# Side-chain substitutions in a minibinder against a DUF2493 protein

The target is a DUF2493 domain-containing protein from Bacillota.

Target sequence: MKIAIVGSRNINVDNIEKYLPENITEIISGGAKGVDTCAKKYALEKNIKFKEFIPQYNHYRKYAPLKRNIDIIEYSDKILIFWDGKSRGTKFVIEECKKRNADFIVYIK

Starting binder: QDYRAELYIPSPKYGRELPVKITFINGEAKVFLYLRGKPIELKIPYNKDMSFMDFIEQVVKKVKEMD

Predicted structure:
Amino acid sequence: MKIAIVGSRNINVDNIEKYLPENITEIISGGAKGVDTCAKKYALEKNIKFKEFIPQYNHYRKYAPLKRNIDIIEYSDKILIFWDGKSRGTKFVIEECKKRNADFIVYIK
Amino acid sequence: QDYRAELYIPSPKYGRELPVKITFINGEAKVFLYLRGKPIELKIPYNKDMSFMDFIEQVVKKVKEMD
């Protein structure tokens, strides 16, 4: 299972393994601070395959964050979203997941 | 046409995150809060003209008010 782990820049997710299913083949994130960095560190620490989608501003300009979010959602089997209830970037990820009927979970922090 | 959403909302009263499952069927939404595996239906107004995120925010508010 390819699992995306994304969320607000001000959240530090302790004990990421408690949220993960047993059959993980790859962890995906968006390269931001906070949740995304926690996911990267966990994948490296556990020697789990890791893929990072970075906004390509040179190609997509103002659409780069949206395109990055779509790429994450389309590549991943399931998306774990950690949201402080405020951040607009994470709110946009949740909205895009719903629009695309993705398999996602929102953890309010 | 059915949508499902799953949230975990912190509860200081119970010292844990509470699962909340939302099912959108035929323009309606049913919201279930799980306490120790038992579903409790929450009556939260929904209509198709409401934004998805506005509804999610109402669900979070309702659960926190019960705490």
């Amino acid at each position: 299972m390819k699992i995306a782990i994304v969320g607000s820049r001000n959240i530090n997710v302790d004990n990421i393994e408690k949220y993960l299913p047993e059959n993980i083949t790859e962890i995906i994130s968006g390269g931001a601070k906070g949740v995304d960095t926690c996911a990267k560190k966990y994948a490296l620490e556990k020697n789990i395959k890791f893929k990072e989608f970075i906004p390509q501003y040179n190609h997509y300009r103002k659409y780069a964050p949206l395109k990055r979010n779509i790429d994450i959602i389309e590549y991943s089997d399931k998306i774990l979203i950690f949201w402080d209830g405020k951040s607009r970037g994470t709110k946009f990820v949740i909205e895009e997941c719903k629009k695309r009927n993705a398999d996602f979970i929102v953890y309010i922090k | 046409q059915d949508y499902r959403a799953e949230l975990y909302i912190p509860s200081p009263k119970y010292g844990r995150e509470l699962p909340v499952k939302i099912t959108f069927i035929n323009g309606e939404a049913k919201v279930f809060l799980y306490l120790r595996g038992k579903p409790i239906e929450l009556k939260i107004p929904y209509n198709k003209d409401m934004s998805f995120m506005d509804f999610i925010e109402q669900v979070v508010k309702k659960v926190k008010e019960m705490d």

All structures and effects described here were computed, and none was measured experimentally.

## Mutant 1: Tyr8 to Leu

Once Tyr8 to Leu was introduced into the binder, the predicted interaction weakened sharply. Tyr8, in the binder's first strand, had rested against target Ile105 and Tyr107 while its backbone hydrogen-bonded to Val106 and Ile108. The mutant could not be placed reliably, so any need for a ring here remained an inference.

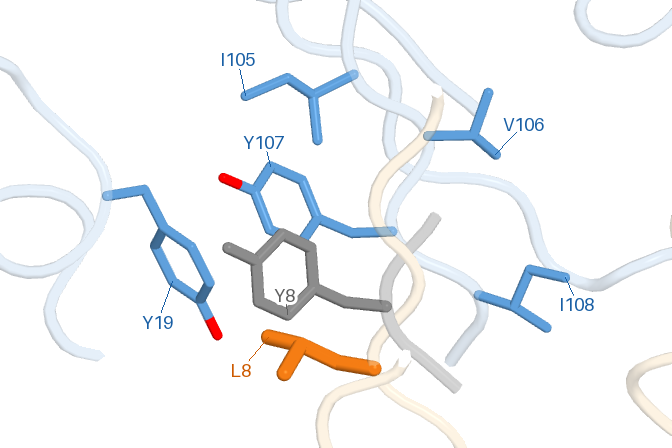
Binder Tyr8 to Leu near target Ile105 and Tyr107, with the old side chain gray, the new one orange and target residues blue. Only one of the repeated predictions is pictured each time, with dashes for its possible hydrogen bonds; the text counts only contacts that most of the models share.

## Mutant 2: Tyr8 to Ala

When Tyr8 to Ala was put into the binder, predicted affinity fell steeply. Alanine kept the backbone hydrogen bonds and still touched target Tyr107, but lost Ile105. Strand pairing apparently needed the support of a broad side chain.

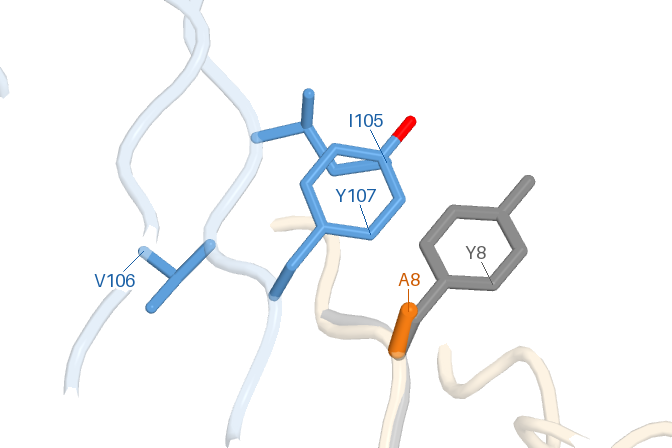
Binder Tyr8 to Ala beside target Ile105, Val106 and Tyr107.

## Mutant 3: Phe52 to Trp and Glu57 to Trp

Carrying Phe52 to Trp and Glu57 to Trp, the binder was predicted to bind far worse than the incumbent, the best design so far. These helix residues had lain against target Lys98 and Trp83, respectively. No trustworthy pose emerged. The bulky indoles may have crowded the interface, but neither could be blamed individually.

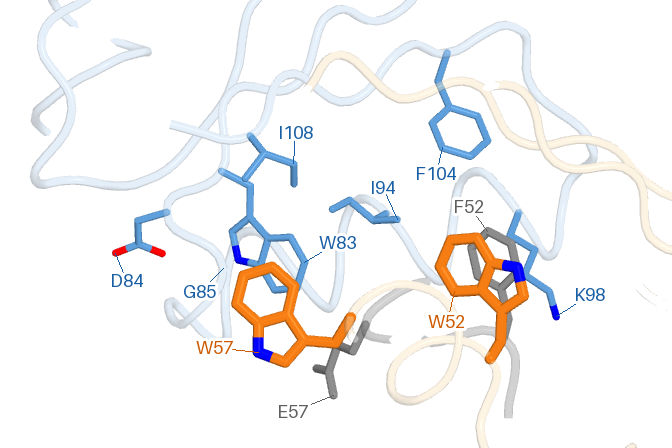
Binder Phe52 to Trp and Glu57 to Trp, with target Trp83, Ile94, Lys98 and Phe104.

## Mutant 4: Tyr3 to Leu

With Tyr3 to Leu in the first strand, the modelled interaction weakened. Both side chains leaned on target Lys98, so the contacts did not explain the loss. An aromatic face may suit lysine's long chain and charged tip better.

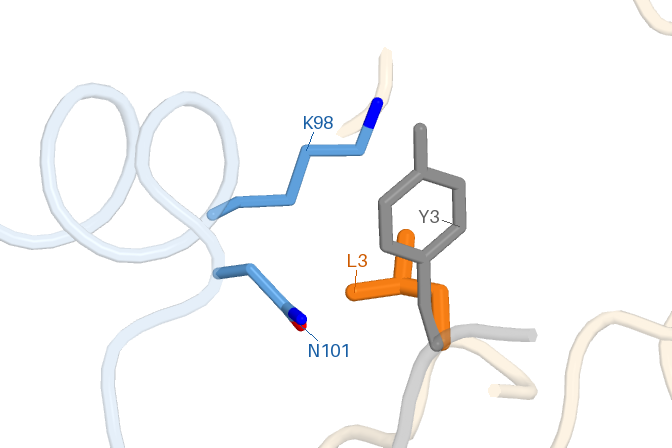
Binder Tyr3 to Leu near target Lys98 and Asn101.

## Mutant 5: Ala5 to Val

When Ala5 to Val went into the same strand, predicted affinity rose. Alanine had made no lasting target contact, whereas valine reached target Phe104. Its branched, strand-favoring side chain probably covered more of that nonpolar ring. This mutant became the incumbent.

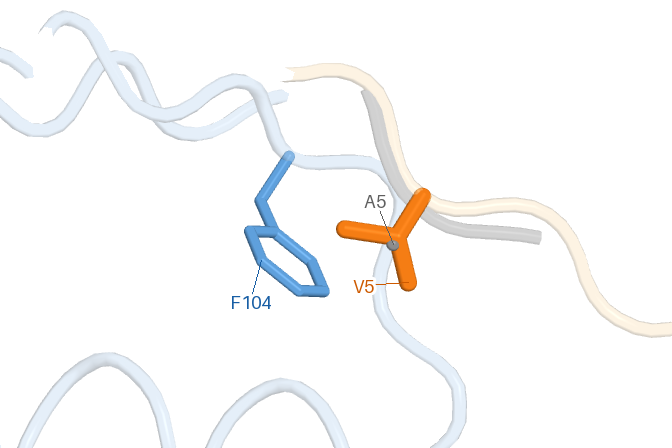
Binder Ala5 to Val beside target Phe104.

## Mutant 6: Pro10 to Gln and Phe52 to His

Carrying Pro10 to Gln and Phe52 to His, the binder was expected to bind much worse than the incumbent. In the loop, Gln10 traded proline's packing against target Ile108 for a backbone hydrogen bond, and also touched and hydrogen-bonded to Lys109. His52, however, only grazed target Lys98, and binder Glu6 lost Ile105. New salt bridges elsewhere did not compensate. The smaller, more polar histidine was a plausible cause, though it was not tested alone.

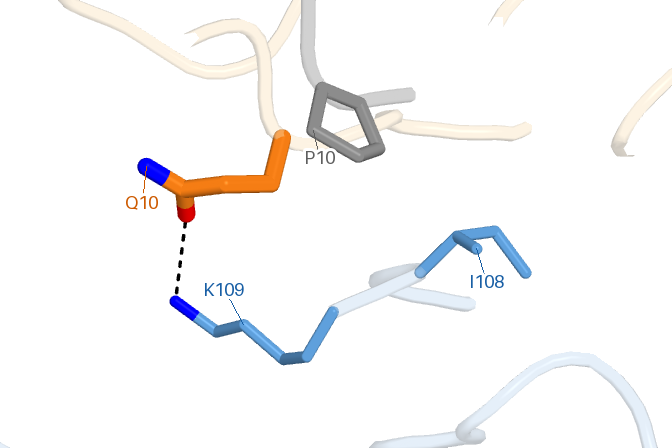
Binder Pro10 to Gln near target Ile108 and Lys109.

## Mutant 7: Val5 to Ser

Once Val5 to Ser was introduced, the predicted interaction became far weaker. Serine hardly reached target Phe104, and although binder Tyr3 picked up that ring, Glu57 lost target Trp83. A small polar group seemed a poor match for this hydrophobic spot.

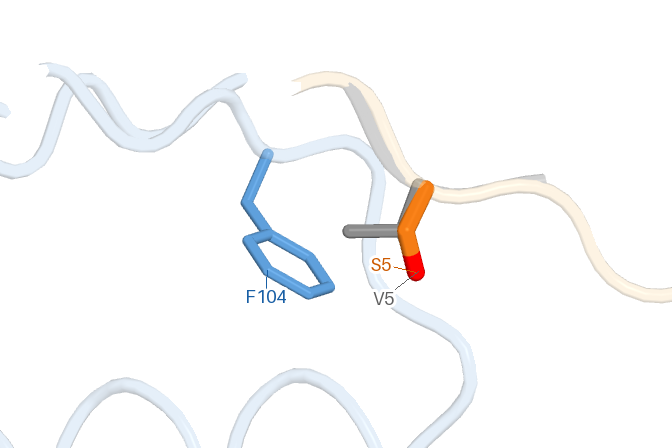
Binder Val5 to Ser beside target Phe104.

## Mutant 8: Phe52 to Leu and Glu57 to Tyr

When the binder received Phe52 to Leu and Glu57 to Tyr, computed affinity dropped heavily. Leu52 still met target Lys98 and Tyr57 still met Trp83, but Glu57's salt bridge to target Lys91 disappeared. Losing the charge, the phenyl ring or both could have been responsible.

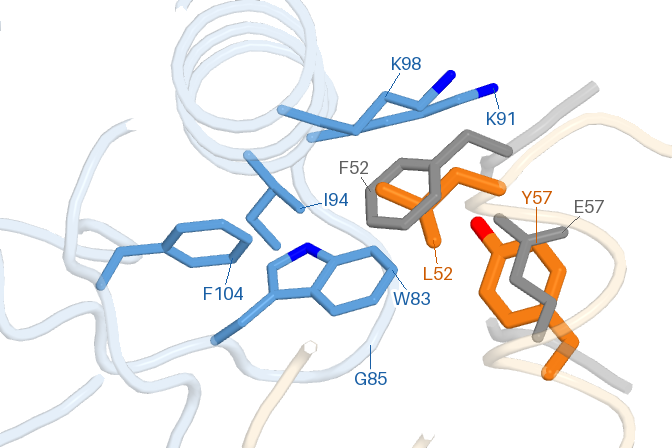
Binder Phe52 to Leu and Glu57 to Tyr, with target Trp83, Lys91 and Lys98.

## Mutant 9: Val5 to Trp

Carrying Val5 to Trp, the binder was predicted to bind far less well than the incumbent. Tryptophan touched target Val106 as well as Phe104, and binder Leu7 gained Ile108, but Glu6 lost Ile105 and Glu57 lost Trp83. The large ring probably shifted the binder. Together with alanine and serine, this suggested a site sized for a modest hydrophobe.

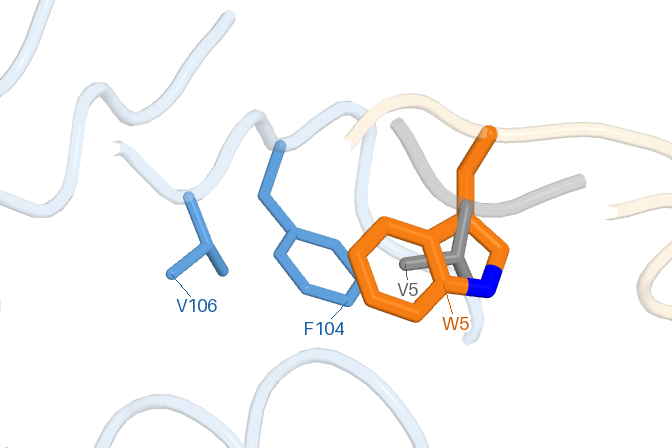
Binder Val5 to Trp near target Phe104 and Val106.

## Mutant 10: Val60 to Met and Glu65 to Ala

Once Val60 to Met and Glu65 to Ala were introduced into the helix, the predicted interaction strengthened. Met60 kept valine's contact with target Ile108, while position 65 had no stable target contact in either form. Binder Tyr3 gained a hydrogen bond to the Ala102 backbone, Phe24 reached Lys98 and Phe52 reached Ile94, although Glu57 lost Trp83.

Methionine's flexible reach may have improved the fit, and alanine may have favored the helix, but their effects were not separated. Both joined Val5 in the new incumbent.

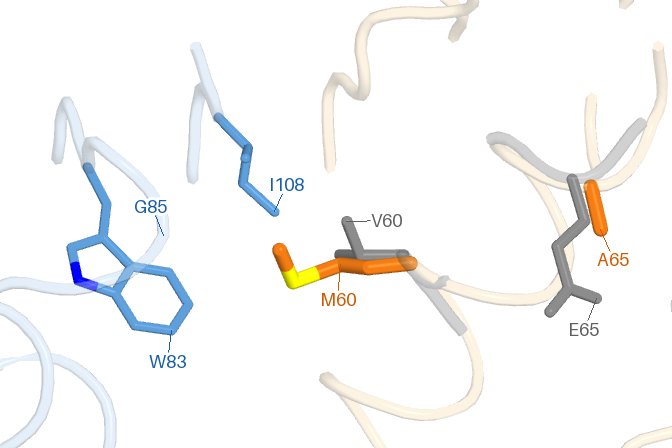
Binder Val60 to Met and Glu65 to Ala, with target Trp83, Gly85 and Ile108.

## Mutant 11: Lys48 to Glu

When Lys48 to Glu was put into the binder, predicted affinity held about level. Neither version of this loop residue engaged the target consistently, which likely explained why reversing its charge mattered so little. The incumbent kept Lys48.

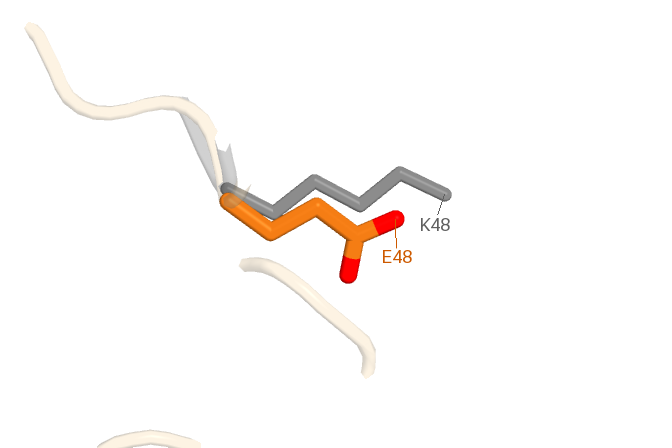
Binder Lys48 to Glu, with no target residue near enough to draw.

## Mutant 12: Tyr3 to Leu

Carrying Tyr3 to Leu, now on the updated background, the binder was expected to bind far worse than the incumbent. Here Tyr3 had touched target Lys98 and Asn101 and hydrogen-bonded to the Ala102 backbone. Leucine retained only Lys98, while binder Phe24 lost Lys98 and Phe52 lost Phe104. Tyrosine's wider role may explain why the penalty exceeded that in mutant 4.

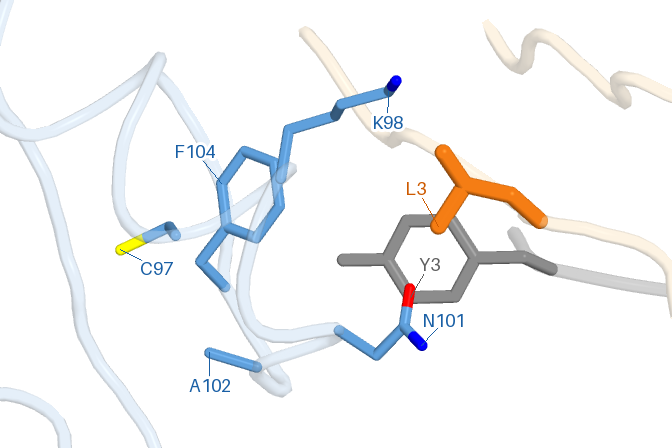
Binder Tyr3 to Leu near target Lys98, Asn101, Ala102 and Phe104.

## Mutant 13: Pro10 to Asp

With Pro10 to Asp introduced, the modelled interaction grew stronger. Proline had packed against target Ile108 but had no backbone NH to donate. Aspartate formed a backbone hydrogen bond with Ile108, probably extending the strand pairing, and lay against Lys109. Gln10 had made that bond too, which pointed further toward His52 as the problem in mutant 6.

Binder Ile9, Glu17 and Glu57 gained target Ile108, Tyr107 and Trp83, respectively, while Tyr3 lost Asn101 and Ala102, and Phe24 lost Lys98. Asp10 was carried forward.

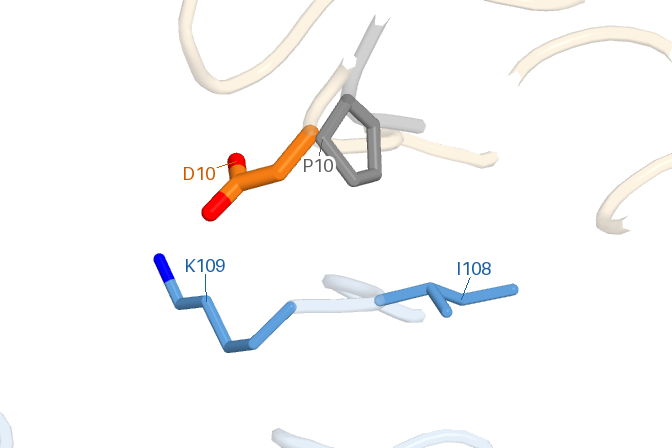
Binder Pro10 to Asp beside target Ile108 and Lys109.

## Mutant 14: Met53 to Thr

When Met53 to Thr was placed in the helix, predicted affinity fell. Methionine had spanned target Trp83, Lys91, Ile94 and Glu95. Threonine added hydrogen bonding to Glu95 but no longer reached Trp83. Binder Glu57 also lost Trp83, and Lys64 lost its hydrogen bond to the Lys109 backbone. The polar gains apparently could not replace a long nonpolar side chain.

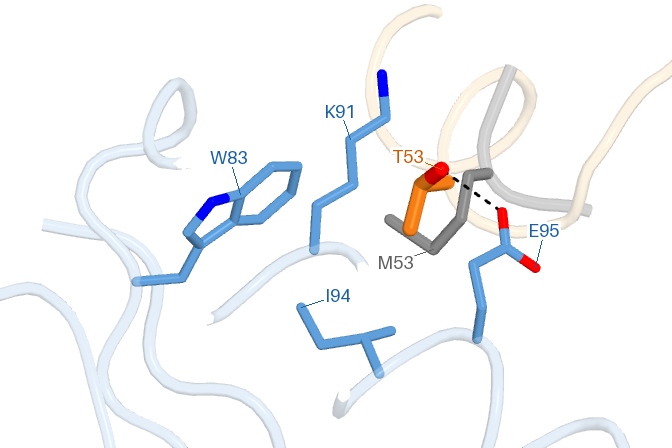
Binder Met53 to Thr among target Trp83, Lys91, Ile94 and Glu95.

## Mutant 15: Phe52 to Tyr and Met60 to Leu

Carrying Phe52 to Tyr and Met60 to Leu, the binder was predicted to bind much worse than the incumbent. Tyr52 stayed against target Lys98. Leu60 kept Ile108 but missed Gly85, which methionine had reached, and the Glu57 and Lys64 contacts with Trp83 and Lys109 were lost. Either the shorter reach or the added hydroxyl might have unsettled the helix.

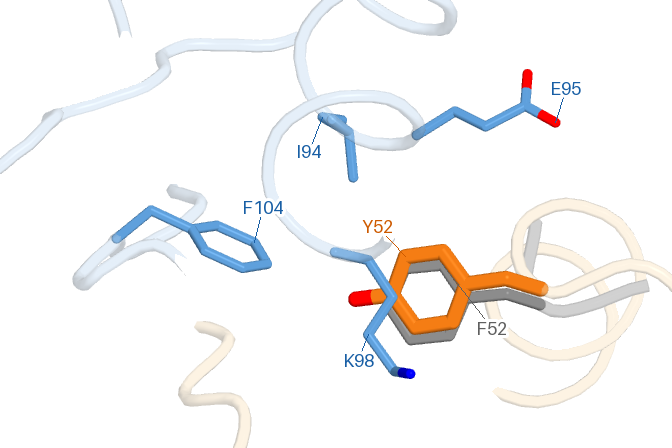
Binder Phe52 to Tyr near target Ile94, Glu95, Lys98 and Phe104.

## Mutant 16: Tyr8 to Phe

Once Tyr8 to Phe was introduced, the predicted interaction persisted essentially unaltered. Phenylalanine preserved the packing against target Ile105 and Tyr107 and the backbone pairing. Given the leucine and alanine results, the ring appeared important and the hydroxyl dispensable. The incumbent kept Tyr8.

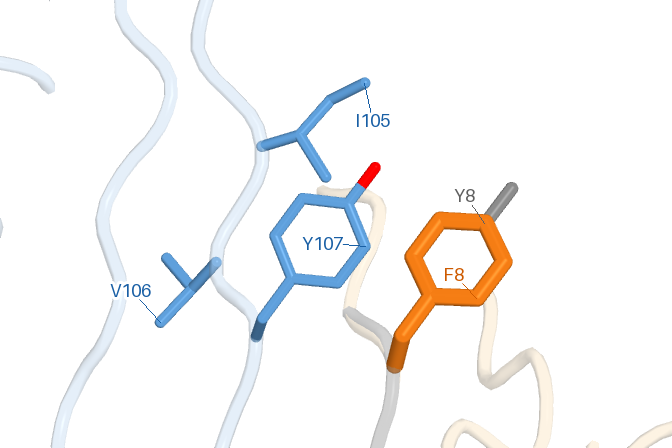
Binder Tyr8 to Phe beside target Ile105, Val106 and Tyr107.

## Mutant 17: Glu17 to Ala

When Glu17 to Ala was put into the binder, predicted affinity fell sharply. This loop glutamate had formed salt bridges with target Lys18 and Lys109, hydrogen-bonded to Tyr19, and packed against Tyr19 and Tyr107. Alanine, lacking both charge and reach, kept none of this, and a new salt bridge from binder Asp10 to Lys109 did not make up for it.

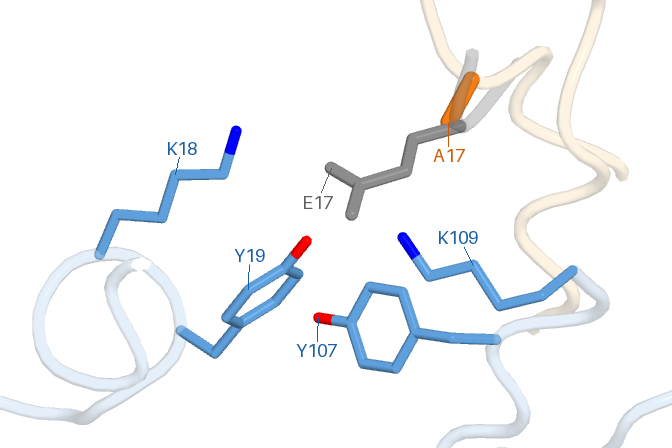
Binder Glu17 to Ala near target Lys18, Tyr19, Tyr107 and Lys109.

## What the predictions favor

The best design was mutant 13, combining Ala5 to Val, Pro10 to Asp, Val60 to Met and Glu65 to Ala. It had a confidently modelled interface and was predicted to bind far better than the starting binder.

Final binder: QDYRVELYIDSPKYGRELPVKITFINGEAKVFLYLRGKPIELKIPYNKDMSFMDFIEQVMKKVKAMD

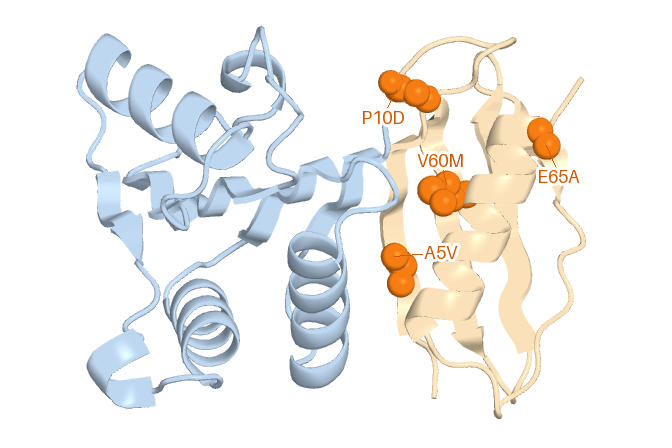
The final complex, with the target pale blue, the binder pale orange and side chains that differ from the start as orange spheres.

The predictions favored a binder strand paired with target Val106 and Ile108, with a residue at position 10 able to continue the backbone hydrogen bonding. Along that strand, they preferred tyrosine at 3 against Lys98, a compact hydrophobe at 5 against Phe104, and an aromatic ring at 8 over Ile105 and Tyr107. Glutamate at 17 suited target Lys18, Tyr19 and Lys109.

On the binder's helix, they favored a long nonpolar residue at 53 reaching Trp83 and Ile94. Phe52 against Lys98, Glu57 near Trp83 and Lys91, and Met60 against Gly85 and Ile108 also looked worth keeping, though these were only changed in pairs.

The changes to avoid, by these predictions, were leucine in place of the strand's tyrosines, a tiny or very bulky residue at 5, and shortening the side chains at 8, 17 or 53.